Client: The target is GrpE, a nucleotide exchange factor, here from Verrucomicrobiaceae, and the binder is a 66-residue minibinder. What surface does the binder cover?
Target sequence: MQQLRTLRASFEDILAQHGVTEFKVRPDTEVDIALRQRIAVVENRSGTGKTRVTECYRPGYLYAPGDGREIVLRKVEVKTSSE
Starting binder, the first reference: SPESSTTRSIRRLLSKLASLLSKLKSLVQKVIESASEGTEEETEEVSEQIVETIDQLWSYFDEFEQ

Predicted structure:
Amino acid sequence: MQQLRTLRASFEDILAQHGVTEFKVRPDTEVDIALRQRIAVVENRSGTGKTRVTECYRPGYLYAPGDGREIVLRKVEVKTSSE
Amino acid sequence: SPESSTTRSIRRLLSKLASLLSKLKSLVQKVIESASEGTEEETEEVSEQIVETIDQLWSYFDEFEQ
């Protein structure tokens, strides 16, 4: 099974070389206007504070070939908290 | 057989992955065209197909690990 993990990583690299990359959001990242366009909030803990990402449930995908074009292929599914 | 069961299984996996990469190349071209000249709905549809194809690609790895 070690060979399969190496092969999988190689395919991730091939996708990235062609502009298709996995997109994740780090825990404690504040949700600003730009990030809101790239995430799908599937769970939120209500509060009166600033909204932050607490968990990334499923990564998203971007097409960004390095020439300035960018297409969000799938938004990141996240849990947020405004506590 | 001169070829092991594992080697045959890996070759079959690579063949399926090559087919999926060819499909991805076509879909990426379509999403570029749709983002430039199509509707937002068309772009979303092609984007979903790309992600589904990527997910299918990863499912072959998961299936093979069984």

Consultant: A mostly greasy one, with positive charge at its edges. The target offers a helix carrying Leu7, Arg8, Phe11, Glu12 and Leu15, beside strands carrying Tyr61, Tyr63, Ile71, Leu73 and Arg74. The binder lays two helices across it. In helix 1, Leu14 to Leu24 face the target's helix, and Val28 to Ala35 face its strands. Helix 2 runs from the strands, at Ser47, back to the target's helix, at Phe61. The binder's Asp55 and Asp62 form salt bridges with the target's Arg74 and Arg8. Everything here, structures and binding outcomes alike, is computed; nothing has been measured.

Client: Take L14F/A35L/F61W. In the reference, Leu14 packs on the target's Leu7, Ala35 on its Ile71, and Phe61 on its Leu7 and Arg8. Is this design predicted to have better affinity than the reference?

Consultant: No, poorer predicted affinity. All three swaps add bulk, but the model doesn't settle on a trustworthy pose, so there are no new contacts to read and no swap can be singled out. The reference stays as it was.

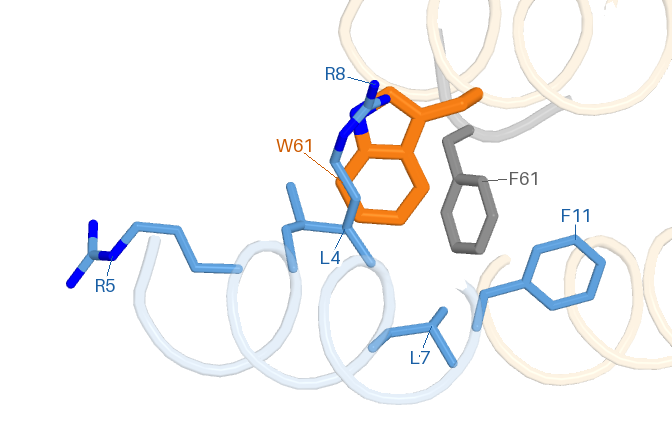
Close-up of F61W near the target's Leu7, Arg8 and Phe11, with the old side chain gray, the new one orange and the target's residues blue. In every panel, a dashed line is a polar contact in that particular model; some don't hold up in repeat predictions, and the text doesn't count them.

Client: L17I is a single swap in helix 1, where Leu17 packs on the target's Phe11. Going by the predictions, keep it or drop it?

Consultant: Either way; predicted binding doesn't shift. Ile17 loses steady contact with the target, yet that seems to cost nothing. The two side chains are equally greasy and similar in size, and Leu17's contact may simply matter little here. The reference is unchanged.

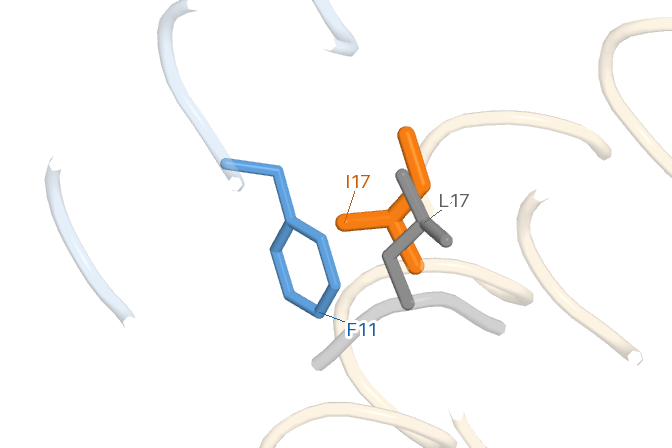
Close-up of L17I beside the target's Phe11.

Client: V28L is also a single swap. Val28 sits in helix 1 and packs on the target's Tyr63. If this were the only difference from the reference, would predicted binding remain the same?

Consultant: No, it would increase, and by a large margin. Leu28 still packs on Tyr63 and now reaches the target's Val20 too. Nearby, Val31 also packs on Tyr63, Ile32 meets Pro65, and Ser36 hydrogen-bonds to Arg69, while Ala35 loses its packing on Ile71. The likely reason is size: a longer greasy side chain covers more of a greasy patch. V28L is carried forward in the new reference.

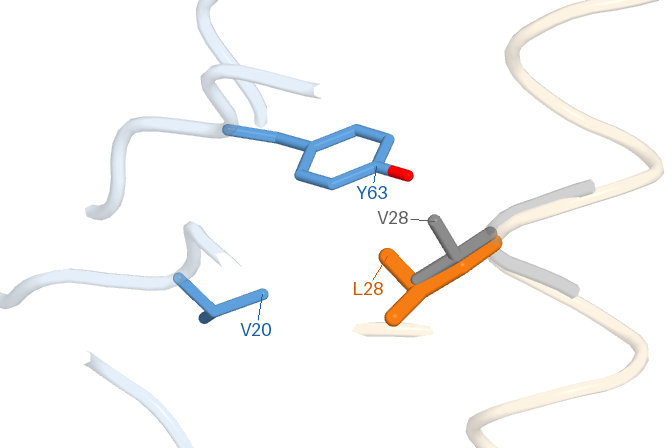
Close-up of V28L with the target's Val20 and Tyr63.

Client: Now K25V/A35D/W58F. Lys25 has no steady contact and Ala35 only grazes the target's Ile71. Trp58, in helix 2, packs on Arg8, Phe11, Glu12 and Leu15 and hydrogen-bonds to Tyr61. Hypothetically, is this design predicted to bind worse or better?

Consultant: Worse. The binder shifts on the target. Phe58 keeps Phe11 and packs on Tyr61, but Asp35 finds no steady partner and Val25 merely brushes Tyr63. Leu28 loses Val20, and Val31 loses both Tyr63 and Ile71. New packing by Ile10, Arg11 and Leu14 on the target's helix apparently doesn't make up for that. The swaps can't be judged separately, and the reference stands.

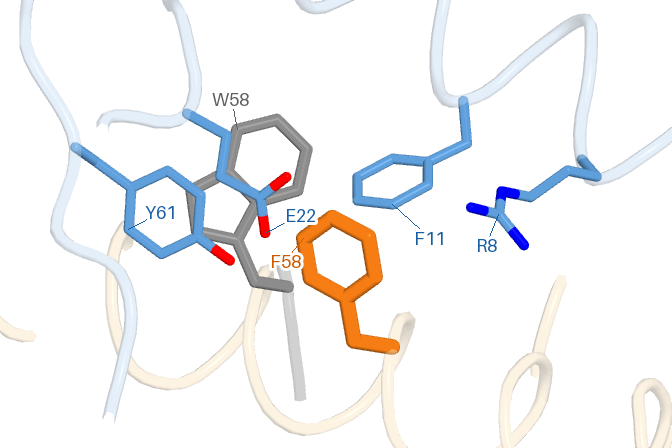
Close-up of W58F, the old binder laid onto the new pose, with the target's Arg8, Phe11 and Tyr61.

Client: L21F/S47D touches both helices. Leu21 grazes the target's Phe11, and Ser47 packs on its Leu73. True or false: relative to the reference, this design is predicted to favor binding.

Consultant: False; it is predicted to disfavor binding, strongly. Phe21 gains packing on Ile14, Leu15 and His18, but Asp47 only skims Val72 and Leu73. Ile32's packing on Tyr63 and Ser36's hydrogen bond to Arg69 also vanish. A charged Asp beside greasy Leu73 is a plausible culprit, though L21F came along with it. The reference is kept.

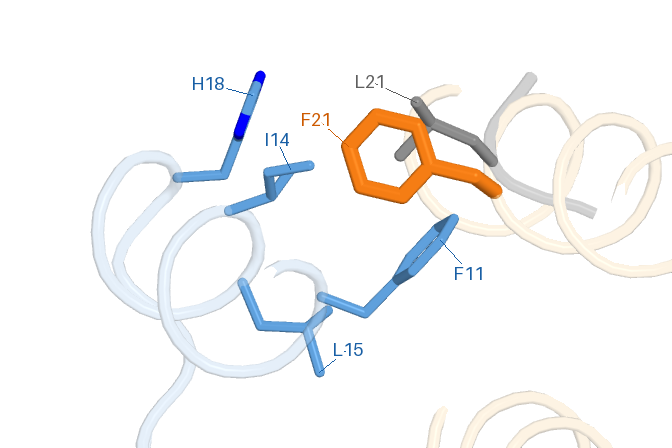
Close-up of L21F among the target's Phe11, Ile14, Leu15 and His18.

Client: L17Y/I54M/L57N, then. Leu17 grazes the target's Leu7, Ile54 packs on Tyr61, and Leu57 packs on Phe11. Is better affinity predicted than for the reference?

Consultant: No, poorer affinity is predicted. Tyr17 packs on Phe11 and its side chain hydrogen-bonds to the backbone of Leu7, and Met54 reaches Val20 as well as Tyr61. But Asn57 has no steady contact, and Phe61 lets go of Leu7. Losing Leu57's greasy packing may outweigh the gains, but the three swaps aren't separated. The reference doesn't change.

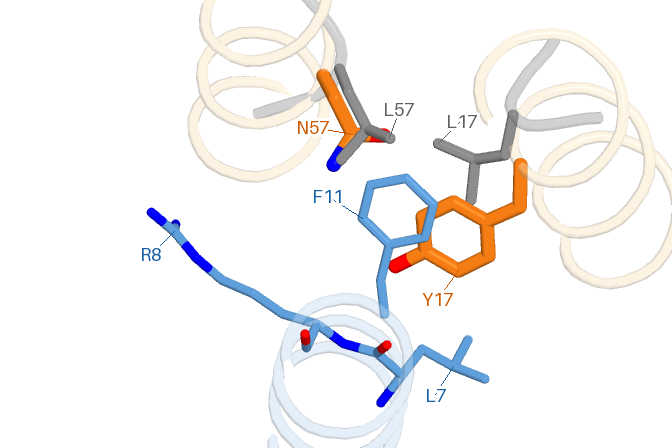
Close-up of L17Y and L57N with the target's Leu7, Arg8 and Phe11.

Client: What about I10E/L21H/I54F? Ile10 has no steady contact, Leu21 grazes the target's Phe11, and Ile54 packs on its Tyr61. On the predictions, keep or drop?

Consultant: Drop it; predicted binding suffers badly. The contacts don't explain why. Phe54 packs on Phe11, Leu15, Val20 and Tyr61, His21 packs on Ile14, Leu28 adds His18, and Glu10 skims the target's first few residues. The one listed loss is Trp58's packing on Leu15. More contact isn't always better predicted binding. The reference remains.

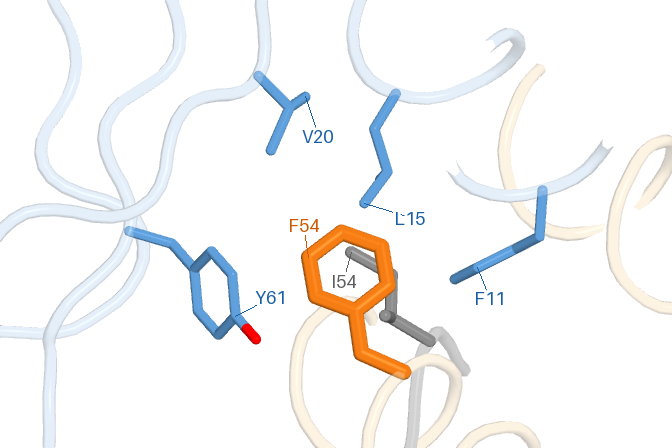
Close-up of I54F with the target's Phe11, Leu15, Val20 and Tyr61.

Client: E65Q stands alone. Glu65, near the end of helix 2, packs on the target's Leu4. With only this difference from the reference, would predicted binding remain the same?

Consultant: Yes, it would remain about the same. Gln65 just grazes Met1 and Arg5. The swap removes a negative charge, but Glu65 has no salt bridge in this reference, which may be why nothing is lost. The reference stays put.

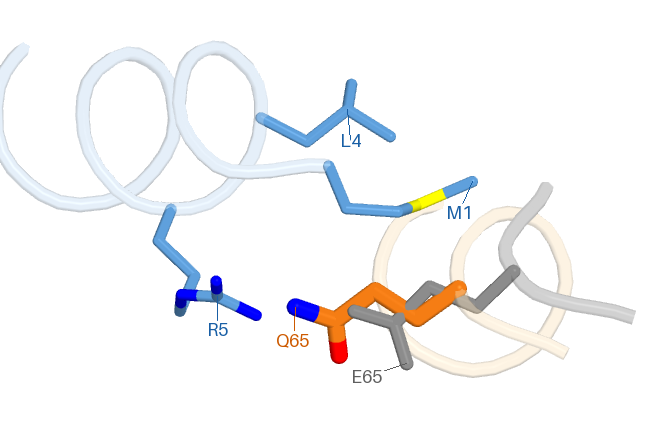
Close-up of E65Q with the target's Met1, Leu4 and Arg5.

Client: S47M/W58Q changes helix 2 twice. Ser47 packs on the target's Leu73; Trp58 packs on Arg8, Phe11, Glu12 and Leu15 and hydrogen-bonds to Tyr61. Is the design predicted to be worse or better?

Consultant: Neither; the prediction is about equal. Met47 packs on Ile71 and Leu73, while Gln58 barely meets Arg8 and Phe11. Leu14 and Leu17 pick up packing near the start of the target, and Val31 loses Ile71. Met47's added greasy contact may offset what Trp58 gave up, but the pair can't be split. The reference holds.

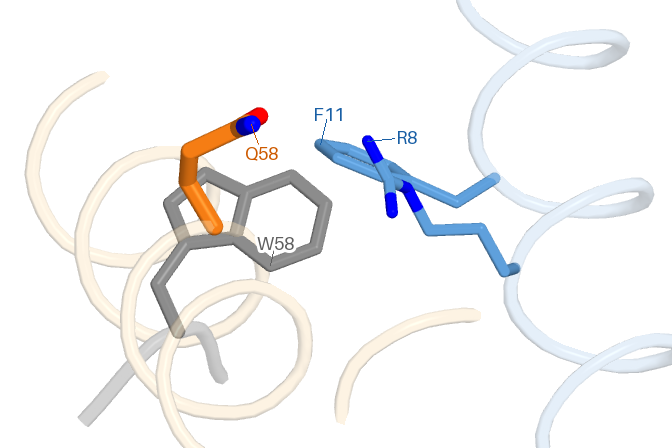
Close-up of W58Q, the old binder laid onto the new pose, with the target's Arg8 and Phe11.

Client: Consider S47G/L57I/F61W. Ser47 packs on the target's Leu73, Leu57 on Phe11, and Phe61 on Leu7 and Arg8. True or false: this design is predicted to favor binding over the reference.

Consultant: False; predicted binding is far weaker. Ile57 keeps Phe11, and Trp61 adds Leu4 to its old partners. Gly47 barely meets Leu73, however, and elsewhere Val31 loses Ile71 and Trp58 loses both Leu15 and its hydrogen bond to Tyr61. Glycine has no side chain to pack with, which may contribute, but no swap is isolated. The reference is retained.

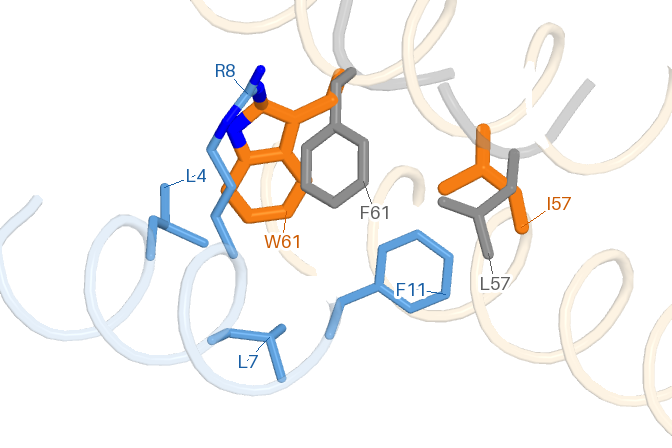
Close-up of F61W and L57I with the target's Leu4, Leu7, Arg8 and Phe11.

Client: K16V/A35D/W58F brings back two earlier swaps. Lys16 has no steady contact, Ala35 grazes the target's Ile71, and Trp58 packs on Arg8, Phe11, Glu12 and Leu15 with a hydrogen bond to Tyr61. Is better affinity predicted this time?

Consultant: Yes, better predicted affinity. Asp35 now forms a salt bridge with Arg69 and packs on Ile71, and Ile32's backbone hydrogen-bonds to Arg69. Phe58 keeps Arg8, Phe11 and Glu12 but gives up Leu15 and Tyr61; Ile54 also loses Tyr61. Val16 touches nothing steadily. Opposite charges meeting at Arg69 probably help, a pairing absent when A35D and W58F came with K25V. All three swaps join V28L in the new reference.

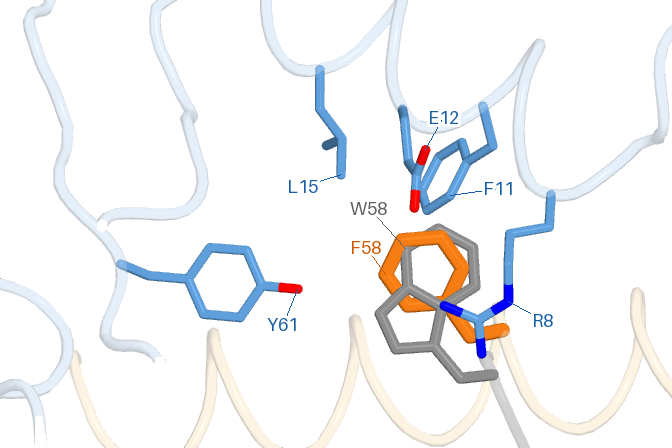
Close-up of W58F with the target's Arg8, Phe11, Glu12, Leu15 and Tyr61.

Client: P2I/F61V: Pro2 lies in a loop without steady contact, and Phe61 packs on the target's Leu7 and Phe11. Keep or drop, as predicted?

Consultant: Drop it; a large loss in binding is predicted. Val61 itself still packs on Leu7 and Phe11 and adds Arg8, and Ile2 touches nothing steadily. The trouble shows elsewhere: the binder shifts, Leu28 loses Val20, Val31 loses Tyr63, and Leu21 trades Phe11 for His18, Val20 and Tyr63. Why these swaps would cause that isn't clear. The reference is unaltered.

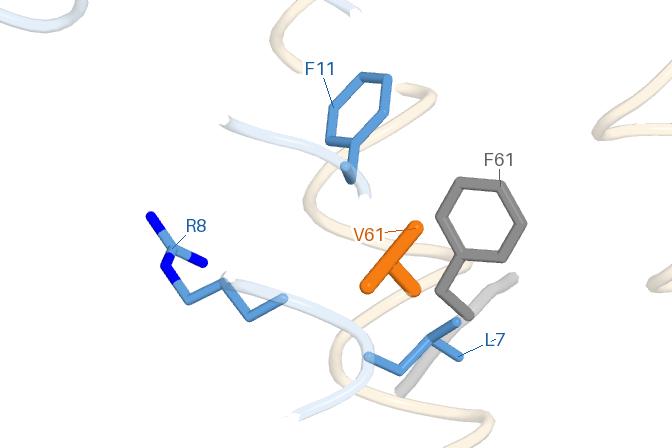
Close-up of F61V with the target's Leu7, Arg8 and Phe11.

Client: S47V/F58E. Ser47 packs on the target's Leu73, and Phe58 on its Arg8, Phe11 and Glu12. If these were the only differences from the reference, would predicted binding remain the same?

Consultant: Yes, about the same. Val47 keeps Leu73. The binder's Glu58 forms salt bridges with the target's Arg58 and Arg74 and hydrogen-bonds to Tyr61. The pose shifts, so Leu28 loses Val20 and Val31 loses Tyr63, while Thr7, Ile10 and Leu14 gain packing on the target's helix. New charge pairing may balance lost greasy contact. The reference carries on.

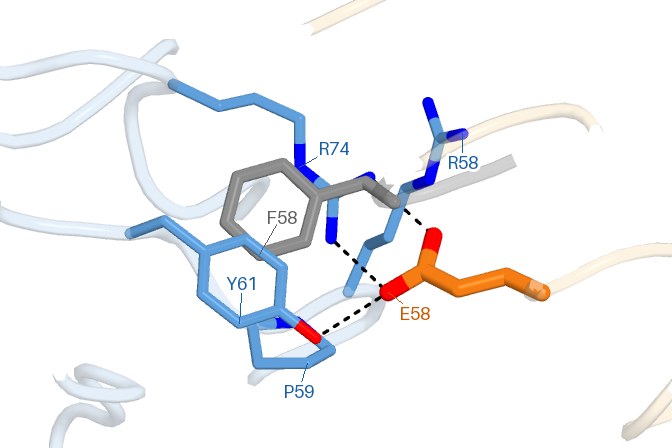
Close-up of F58E, the old binder laid onto the new pose, with the target's Arg58, Tyr61 and Arg74.

Client: L24I/F61V pairs a helix 1 swap with one already seen. Leu24 grazes the target's Phe11 and Leu15; Phe61 packs on Leu7 and Phe11. Hypothetically, is it predicted to be worse or better?

Consultant: Better. Ile24 packs properly on Leu15, and Val61 holds Leu7 and Arg8. Around them, Leu17 packs on Phe11, Leu21 on Ile14, and Lys25 on His18. Closer greasy packing along the target's helix is the likely gain. F61V fared badly alongside P2I, so its value seems to depend on its company. Both swaps enter the new reference.

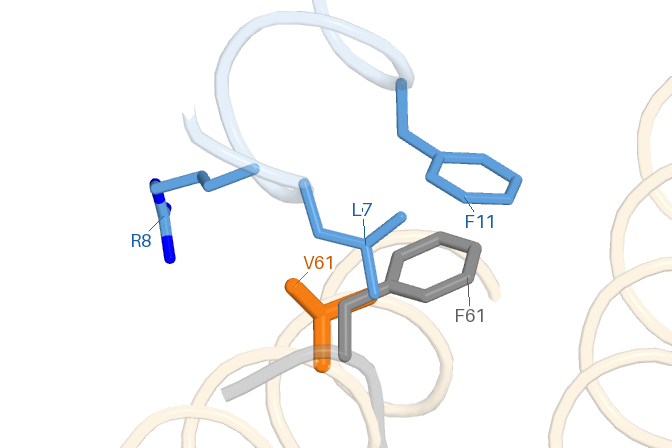
Close-up of F61V with the target's Leu7, Arg8 and Phe11.

Client: L17W/L28M, both in helix 1. Leu17 packs on the target's Phe11, and Leu28 on Val20 and Tyr63. True or false: the design is predicted to favor binding.

Consultant: False; it is predicted to disfavor binding. Trp17 packs on Phe11 and Ile14, Met28 adds His18 to its old partners, and Phe64 meets Leu7. Only Ile24's packing on Leu15 is lost, so the contacts offer little explanation. The reference is untouched.

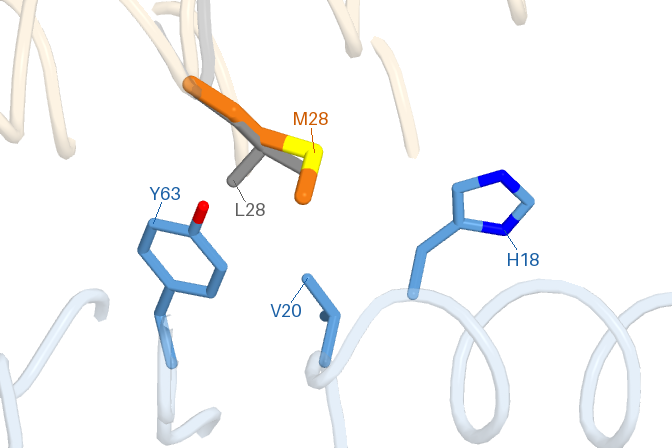
Close-up of L28M with the target's His18, Val20 and Tyr63.

Client: L21F/L57E/E65D. Leu21 packs on the target's Phe11 and Ile14, and Leu57 on Phe11. Glu65 packs on Leu7, and its side chain hydrogen-bonds to that residue's backbone. Is better affinity predicted?

Consultant: No, about equal affinity. Phe21 adds His18, Glu57 still packs on Phe11, and Asp65 packs on Thr6 and Leu7 and hydrogen-bonds to the backbone of Leu7 and Arg8. Against that, Leu17 loses Phe11, Ile24 loses Leu15, and Val51 loses Tyr61. Gains and losses may cancel. The reference persists.

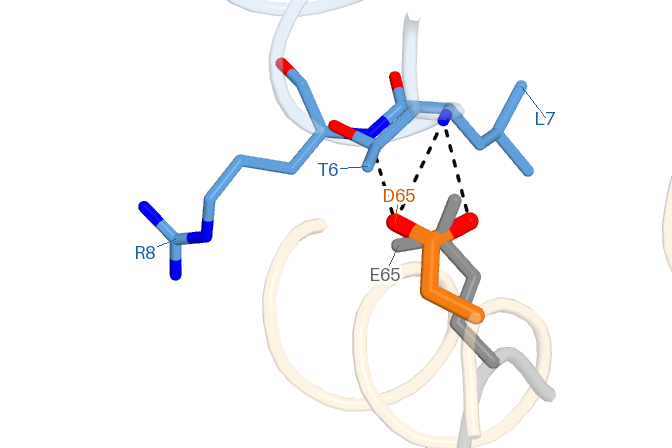
Close-up of E65D with the target's Thr6, Leu7 and Arg8.

Client: And L57N/F58M/D62A? Leu57 packs on the target's Phe11, Phe58 on Arg8, Phe11, Glu12 and Leu15, and Asp62 forms a salt bridge with Arg8. Keep or drop, on the predictions?

Consultant: Drop it; predicted binding suffers. Asn57 still packs on Phe11, but Met58 keeps only Arg8 and Phe11, Ala62 has no steady contact, and Leu17 loses Phe11. Alanine carries no charge to pair with Arg8, a likely part of the loss, though the swaps came together. The reference stays.

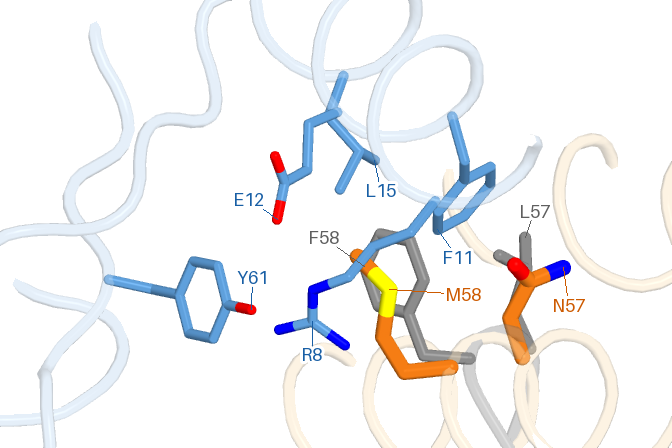
Close-up of F58M and L57N with the target's Arg8, Phe11, Glu12 and Leu15.

Client: So which design comes out best overall?

Consultant: The reference carrying K16V, L24I, V28L, A35D, W58F and F61V, predicted to bind far better than the starting design.
Best design: SPESSTTRSIRRLLSVLASLLSKIKSLLQKVIESDSEGTEEETEEVSEQIVETIDQLFSYVDEFEQ

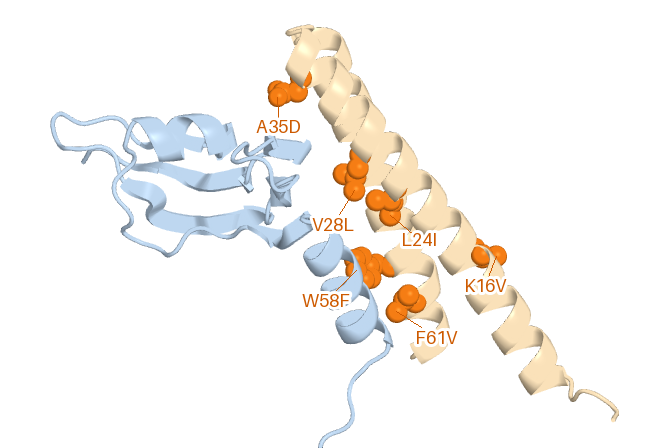
The whole final complex, target pale blue and binder pale orange, with the side chains that differ from the start as orange spheres.

Client: What does this target want from a binder?

Consultant: The predictions favor a greasy core framed by negative charge. At position 28, leucine against Val20 and Tyr63 is the clearest lesson, because V28L was tested alone. Leu21, Ile24, Leu57, Phe58 and Val61 serve the target's helix, while Val31, Ile32, Ile50, Val51 and Ile54 mainly serve its strands.

At the edges, acids suit the arginines: Asp35 for Arg69, Asp55 for Arg58 and Arg74, and Asp62 for Arg8. Position 35 still needs the right pose, since aspartate there also appeared in a losing design.

Some positions look forgiving. Isoleucine at 17 and glutamine at 65 each made no predicted difference alone, in earlier references. Position 47 tolerated methionine and valine in mixed designs, but aspartate and glycine there came with large predicted losses, so both are best avoided.

Be wary, too, of tryptophan at 61, asparagine at 57 and histidine at 21, which appeared only in losing combinations; none was tested alone. And don't just count contacts: several designs gained them and were still predicted to bind worse.